User: The target is the putative repeat protein (TIGR03833 family) from Sphingobacterium yanglingense.

Target sequence: MGVASLHLIALWPLKDKTIRQLAIIKDNYLHMKNGKTRADVKPGMLVNIVLKKDQRTGILTEGIVKNLLTSAPFHHRGIKVRLDDGQIGRVQEILEED

Starting nanobody, numbered sequentially rather than by an antibody scheme: QVQLVESGGGSVQAGGSLRLSCAASGSIFNMAYMGWYRQAPGKQRELVAAIRDSGTESYADFVKGRFTISRDNAKNTVYLQMNSLKPEDTAVYYCKAFVRPGPYSPPRLTYWGQGTQVTVSS

Backbone model:
């Protein structure tokens, strides 16, 4: 369960949502994958990555995975990818379900 | 919710061209990207091309410049221009749309069209 998923839920205004909608939103974020397992990352997925320059701040950069840049089945800092715009970084959140 | 309506599939000879269209309607605010996937019998569905709301285009390596994705924002429609078609391109082509997670996003974020058959004969 990713910290970013809980953080996103806490920031949203709740007065405009039904109980059912809130449960669906919470379930989506609880199932969001963190990008540490290579098998979860595929070309075409929308992801949030951390660029090397942003590792200290944790600022995330959104993009579509173009290709994976490492072969190991797991990495504790996230799988390294190249995005559609050429930027390179480690996946922190996979915004799509499989 | 988002609805995707595909058109433009059909049969052509090798070397021919087809243009696929996908019109999006419904709750299309905050759509992150639209794209095309394909699935041949016995194979996994694979990305063909995608275009983000920023306009950034992405193509699978097998495309090799033969296909072009584009978007008409006024019509909320994406196109896939497919040139120099090969028998290996025979598949059902699916339009996909993804809506970013957010406080006003619909419960379902991923949407697929019904698929349109493309058949390329030698």
């Amino acid at each position: 369960m990713g910290v970013a998923s809980l953080h996103l839920i806490a920031l949203w205004p709740l007065k405009d949502k039904t109980i059912r909608q809130l449960a669906i939103i919470k379930d989506n974020y609880l199932h969001m994958k963190n990008g540490k397992t290579r098998a979860d990352v595929k070309p075409g997925m929308l992801v949030n990555i951390v660029l090397k320059k942003d590792q200290r701040t944790g600022i995330l950069t959104e993009g579509i995975v173009k290709n994976l840049l490492t072969s190991a089945p797991f990495h504790h800092r996230g799988i390294k990818v190249r995005l559609d715009d050429g930027q390179i970084g480690r996946v922190q959140e996979i915004l799509e379900e499989d | 919710q988002v609805q995707l309506v595909e058109s433009g599939g059909g049969s052509v000879q090798a070397g021919g061209s087809l243009r696929l269209s996908c019109a999006a309607s419904g709750s299309i605010f905050n759509m992150a990207y639209m794209g095309w996937y394909r699935q041949a019998p016995g194979k996994q569905r694979e990305l063909v091309a995608a275009i983000r709301d920023s306009g950034t285009e992405s193509y699978a390596d097998f495309v090799k410049g033969r296909f072009t994705i584009s978007r008409d924002n006024a019509k909320n429609t994406v196109y896939l221009q497919m040139n120099s078609l090969k028998p290996e391109d025979t598949a059902v082509y699916y339009c996909k749309a993804f809506v970013r997670p957010g406080p006003y996003s619909p419960p379902r974020l991923t949407y697929w069209g019904q698929g349109t058959q493309v058949t390329v004969s030698s």

Expert: Every structure and binding effect here comes from computational prediction, not from a laboratory test.

User: The first trial makes Y104→G and P107→R in the binder's CDR3. Y104 grazes target P13, D16 and K17, while P107 rests on target I24. Keep or toss, binding-wise?

Expert: Toss; predicted binding worsens. G104 brushes target Q21, R107 forms a salt bridge with target D27, and binder L109 meets target N28. However, binder R52 loses its salt bridge to target D85, and binder Y59 its backbone hydrogen bond to target K66. These CDR2 losses may outweigh the gains.

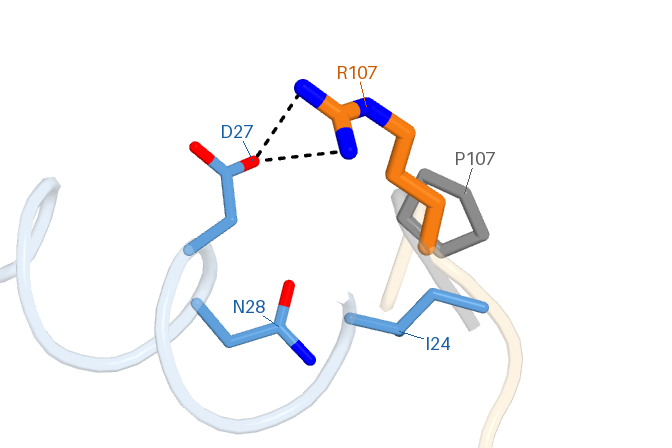
P107→R near target I24, D27 and N28, with the old side chain overlaid in gray, the new one orange and target residues blue. These views use one predicted model apiece and draw its polar contacts as dashes; a bond that most other predictions lack is treated as absent in the text.

User: Binder S58 grazes target D84, and G102 target W12 and Y29. P103 lies against target W12 and P13, its backbone hydrogen-bonding to K17, and P107 meets target I24. Does S58→Q, G102→S, P103→G plus P107→S bind less or more avidly than the parent?

Expert: Far less avidly, by prediction, with no reliable pose. Removing two prolines may loosen CDR3, though no mutation is isolated.

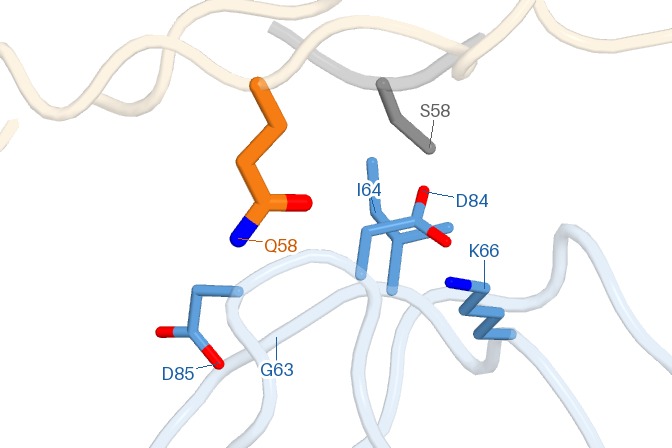
S58→Q beside target I64, K66 and D84.

User: Binder F98 sits against target L46, L95 and E96, and P107 against target I24. What's the effect of F98→Y with P107→R?

Expert: Negative, and strongly so in the prediction. The complex is too uncertain to show whether the added hydroxyl, the arginine or their combination is responsible.

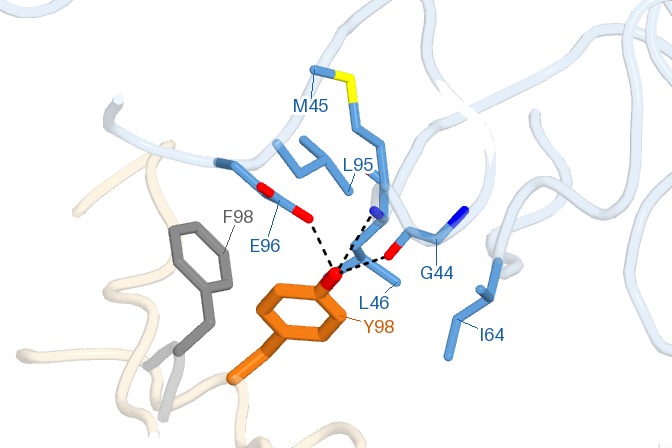
F98→Y among target G44, L46, L95 and E96.

User: Next come T56→A, P103→Q, S105→N and P107→R. On the target, the threonine contacts D84 and D85, the serine skims K17, and the prolines cover W12, P13, K17 and I24. Keep or toss?

Expert: Toss; computed binding falls sharply, and no dependable pose emerges. Polar replacements may poorly suit the hydrophobic surface under those prolines.

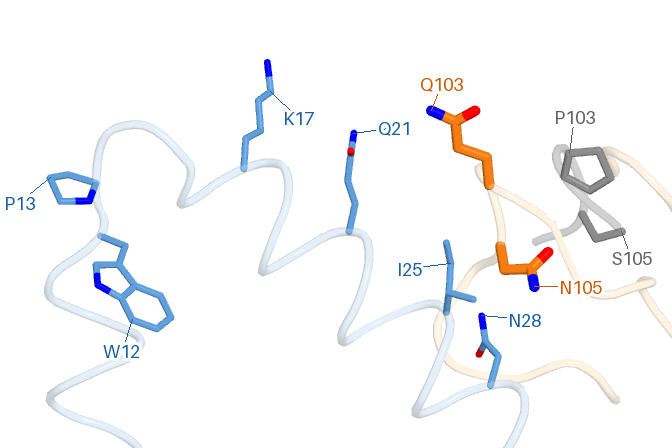
P103→Q and S105→N near target W12, P13 and K17.

User: Binder Y33 contacts target L46 and I64 and hydrogen-bonds to E96. Binder A50, E57 and Y104 lightly touch target I64, D84 and the P13 region, respectively. Is binding less or more avid with Y33→R, A50→D, E57→D and Y104→V?

Expert: Much less avid, as modelled, leaving the new contacts unknown. Placing charges beside the target's hydrophobic L46 and I64 is plausibly costly.

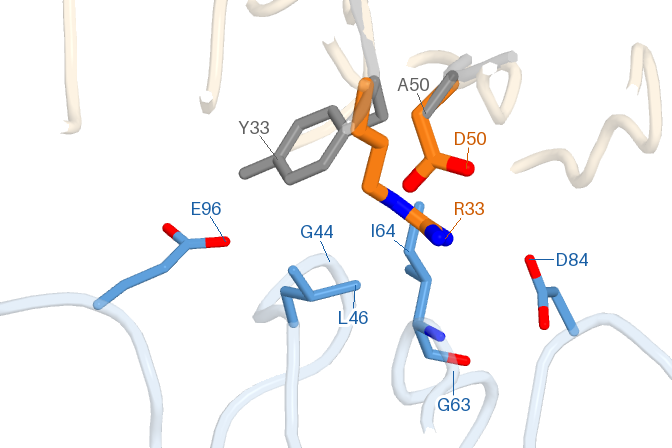
Y33→R and A50→D overlaid on the parent's pose, near target L46, I64 and E96.

User: What's the effect of F98→L, G102→L, P103→W and S105→T? F98 contacts target L46, L95 and E96; the others lie by target W12, P13, K17 and Y29, with only P103 firmly engaged.

Expert: Negative, by a large predicted margin. Without a trustworthy pose, a lost aromatic face and a crowded loop tip are only possible explanations.

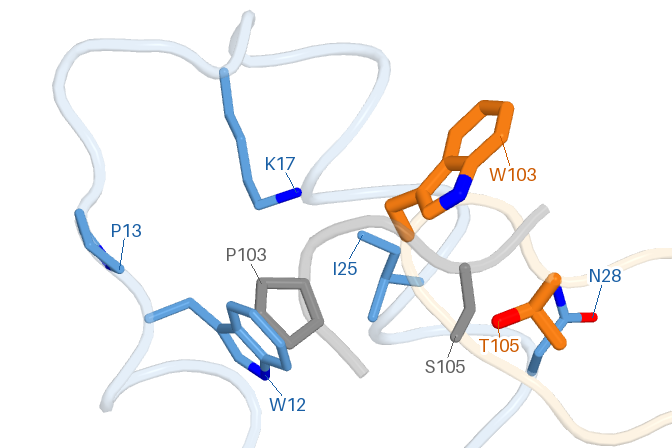
P103→W and S105→T beside target W12, P13 and K17.

User: Y33→S and F98→L replace two binder rings that both lean on target L46 and E96. Keep or toss?

Expert: Toss; expected binding is far weaker, and the binder finds no clear placement. The smaller side chains probably cover this patch less well.

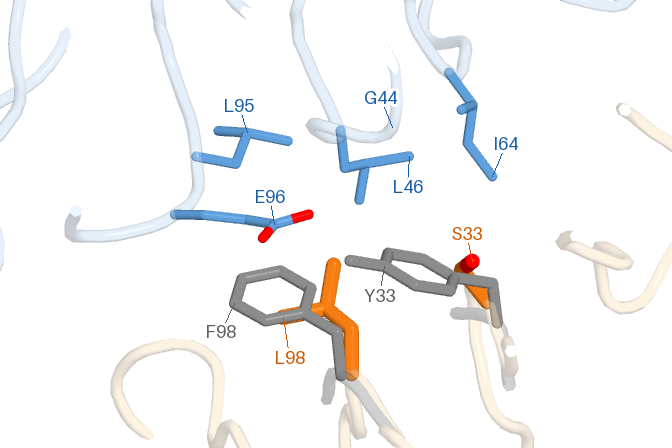
Y33→S and F98→L overlaid on the parent's pose, by target L46, I64 and E96.

User: Now Y33→H, T56→K, P101→W and P107→M. Y33 meets target L46, I64 and E96; T56, target D84 and D85; P107, target I24. P101 just reaches target W12, Y29 and L95. Does this variant bind less or more avidly?

Expert: Far less avidly, the prediction says. No convincing pose appears, so contacts cannot apportion the loss among these mutations.

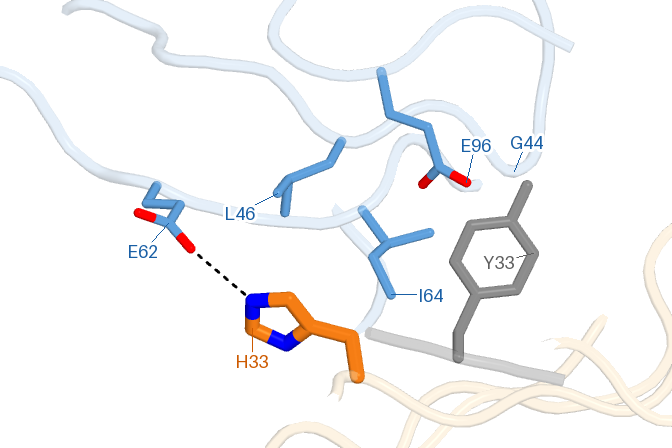
Y33→H near target L46, E62, I64 and E96.

User: Binder P103 engages target W12, P13 and K17, while Y104 skims target P13, D16 and K17. How does P103→S with Y104→G affect binding?

Expert: Negatively, as computed. Neither new residue keeps a steady hold on the target, suggesting that the loop gives up contacts without compensation.

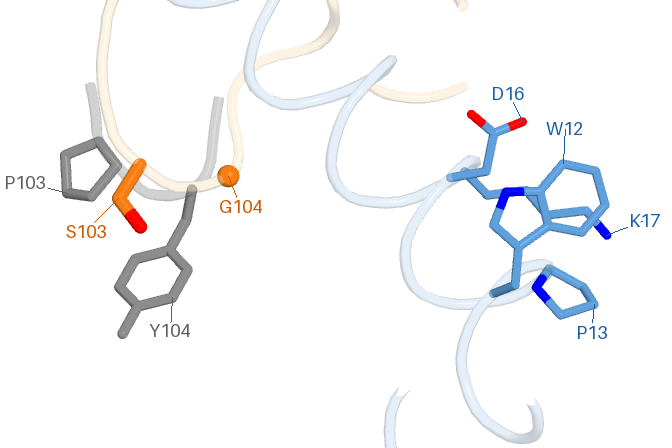
P103→S and Y104→G by target W12, P13, D16 and K17.

User: P103→L and P107→V retain hydrophobic side chains where the prolines meet target W12, P13 and I24. Keep or toss?

Expert: Toss; predicted binding drops steeply, with the pose unresolved. Hydrophobicity alone seems insufficient, so the prolines' backbone restraint may matter in this parent.

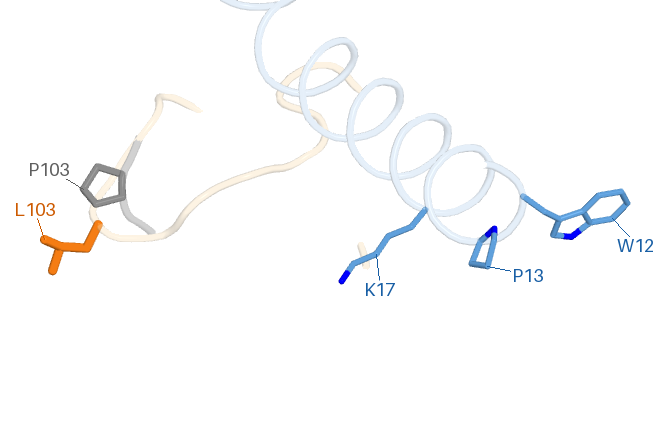
P103→L beside target W12, P13 and K17.

User: Binder R52 forms salt bridges with target D84 and D85, and K96 with target E96. S58 grazes target D84, and P103 rests on target W12 and P13. Does R52→H, S58→K, K96→H plus P103→V bind less or more avidly?

Expert: Much less avidly in the model, which settles on no pose. Histidine is shorter and mostly neutral, so it probably cannot sustain those charge pairs.

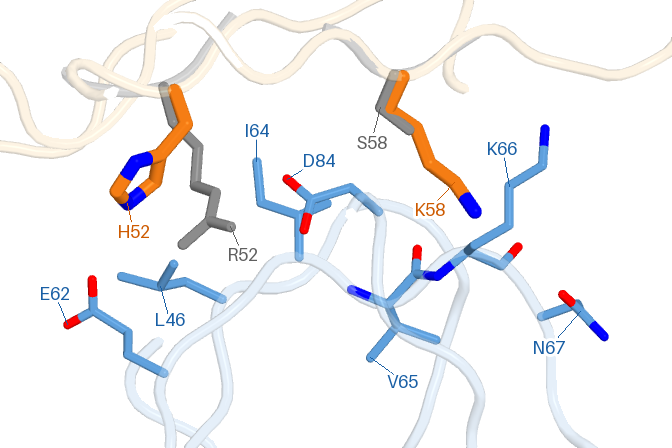
R52→H and S58→K overlaid on the parent's pose, near target E62, K66 and D84.

User: What's the effect of just G102→L and P103→W? The glycine brushes target W12 and Y29, and the proline holds target W12, P13 and K17.

Expert: Negative, with an uncertain pose. The predicted loss is milder than when F98→L and S105→T accompany them, suggesting that one or both of those add harm.

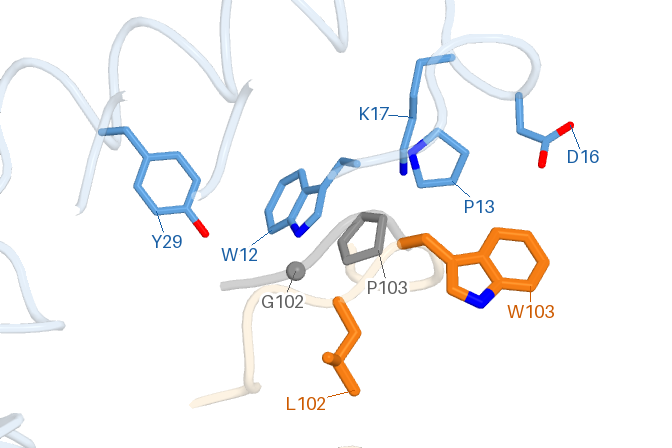
G102→L and P103→W overlaid on the parent's pose, by target W12, P13 and Y29.

User: R100→F replaces a salt-bridge partner of target E62, and P107→T changes the residue on target I24. Keep or toss?

Expert: Toss; modelled binding is far poorer, without a credible placement. Phenylalanine cannot pair with glutamate's charge, though losing the proline may also contribute.

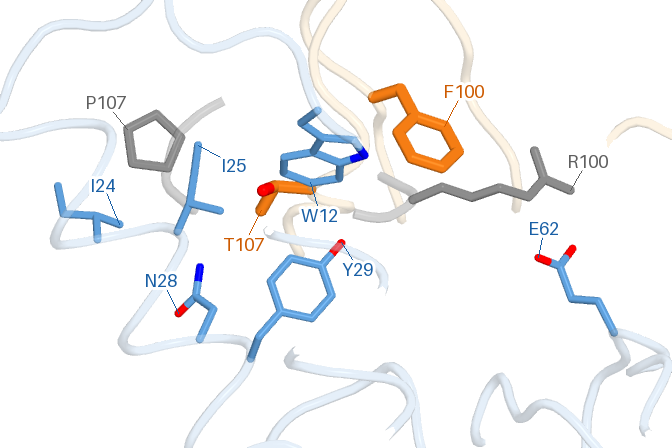
R100→F and P107→T overlaid on the parent's pose, near target I24, Y29 and E62.

User: Consider Y33→H, P103→S, P107→R and R108→Y. Y33 touches target L46, I64 and E96, the prolines cover target W12, P13, K17 and I24, and R108 has no steady partner. Less or more avid than the parent?

Expert: Far more avid, by prediction, and this becomes the parent. The pose shifts. Binder Y108 lies against target L46, hydrogen-bonds to E62, and makes backbone-to-backbone hydrogen bonds with L95 and E97. Binder R107 rests on target L95 and forms a salt bridge with E97. Binder H33 contacts target L46 and hydrogen-bonds to E62, while binder S103 has no steady contact.

Binder Y37, L47 and A50 gain packing against target G44, P43 and I64, respectively. Binder R52 and F98 lose theirs against target I64 and L95, and binder Y59 loses its bond to target K66.

The other three mutations all appear in losing variants, making R108→Y a tempting explanation, but it is never tested alone. Its backbone pairing may anchor CDR3 where R107 becomes useful and the two prolines dispensable.

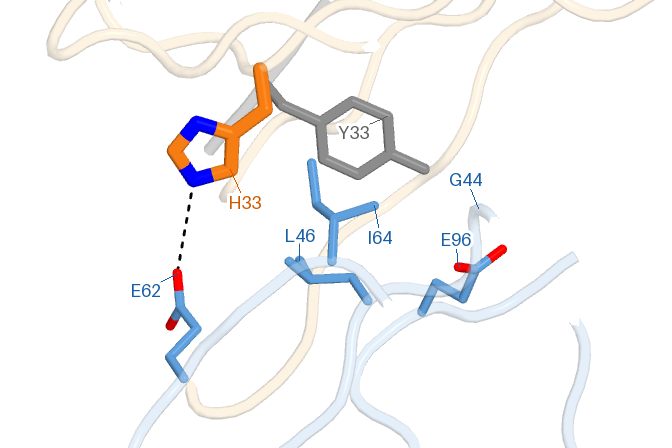
Y33→H among target G44, L46, E62 and E96.

User: In this parent, binder D53 has no steady target contact, and F98 sits against target L46 and E96. What's the effect of D53→S with F98→Y?

Expert: Positive; predicted binding improves, and both mutations carry forward. Y98 packs against target G44, L46 and I64 and hydrogen-bonds to the G44 backbone, as binder K96 now does too. Binder H33 loses its bond to target E62, and binder Y37 its packing against target G44.

S53 still has no steady partner, so the tyrosine is the likelier contributor, although removing a negative charge near an acidic surface could help. F98→Y loses alongside P107→R in the starting design, so its value may depend on the shifted pose.

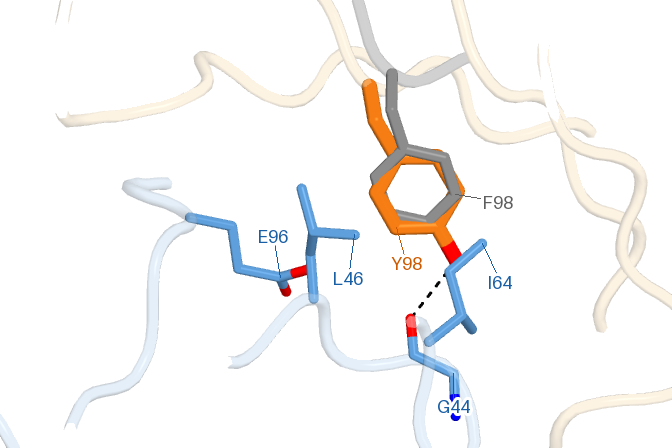
F98→Y beside target G44, L46, I64 and E96.

User: Binder A50 contacts target I64, and Y98 target G44, L46 and I64. Binder Y59 and L109 skim target K66 and E97, respectively. A50→F, Y59→F, Y98→H and L109→I: keep or toss?

Expert: Toss; computed binding worsens greatly, and the pose is unreliable. Histidine may fall short of the target's G44 backbone, and phenylalanine may not fit where alanine sits.

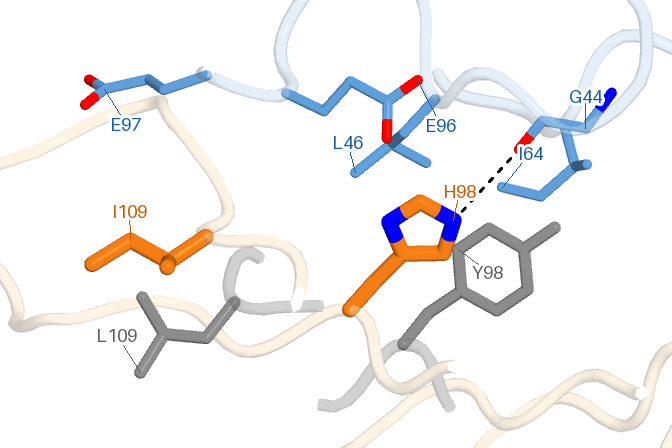
Y98→H and L109→I near target G44, L46 and E97.

User: Binder A50 and S58 rest on target I64 and D84, while binder P106 and L109 graze target L95 and E97. Does A50→M, S58→D, P106→L plus L109→N bind less or more avidly?

Expert: Far less avidly, as predicted, with no dependable contacts to inspect. The aspartate may repel target D84, and the methionine may crowd target I64.

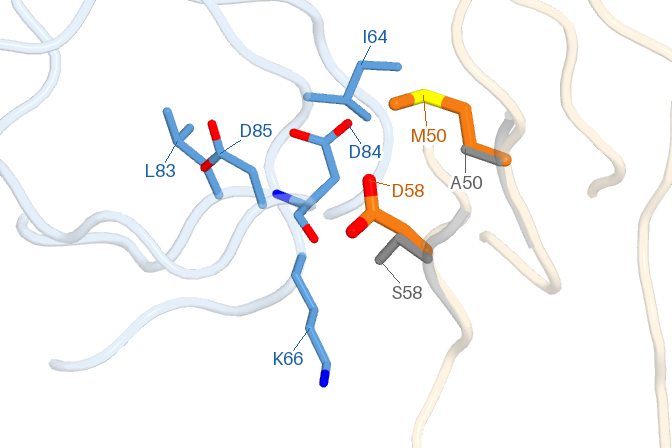
S58→D and A50→M overlaid on the parent's pose, by target I64, D84 and D85.

User: Which design is best overall, and what does this target want?

Expert: The best carries Y33→H, D53→S, F98→Y, P103→S, P107→R and R108→Y. Its interface is confidently modelled, and its predicted binding is far better than the start's.

Its sequence: QVQLVESGGGSVQAGGSLRLSCAASGSIFNMAHMGWYRQAPGKQRELVAAIRSSGTESYADFVKGRFTISRDNAKNTVYLQMNSLKPEDTAVYYCKAYVRPGSYSPRYLTYWGQGTQVTVSS

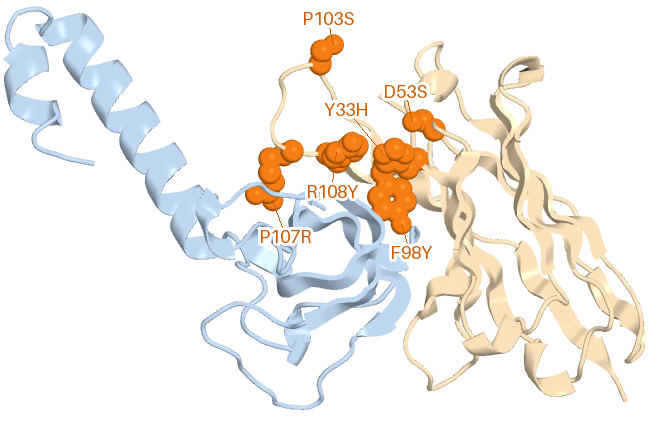
The final complex, with the target pale blue, the binder pale orange and side chains changed from the start as orange spheres.

The predictions favor rings at binder positions 33, 98 and 108 around target L46, with hydrogen bonds alongside: Y98 reaches the target's G44 backbone, and Y108 bonds to target E62 and the L95 and E97 backbone. Binder Y37 and L47 add framework contacts around target G44, and binder T110 hydrogen-bonds to target E97 and D98.

They also favor positive side chains facing the surrounding acids: binder R52 with target D84 and D85, K96 with target E96, R100 with target E62, and R107 with target E97. Small residues appear to suit binder positions 50, 56 and 58.

They disfavor variants that remove those charge pairs, strip the rings at 33 and 98, enlarge position 50, put an acid at 58, or disturb the CDR3 prolines without a replacement anchor. Every trial combines mutations, so these single-position preferences remain inferences.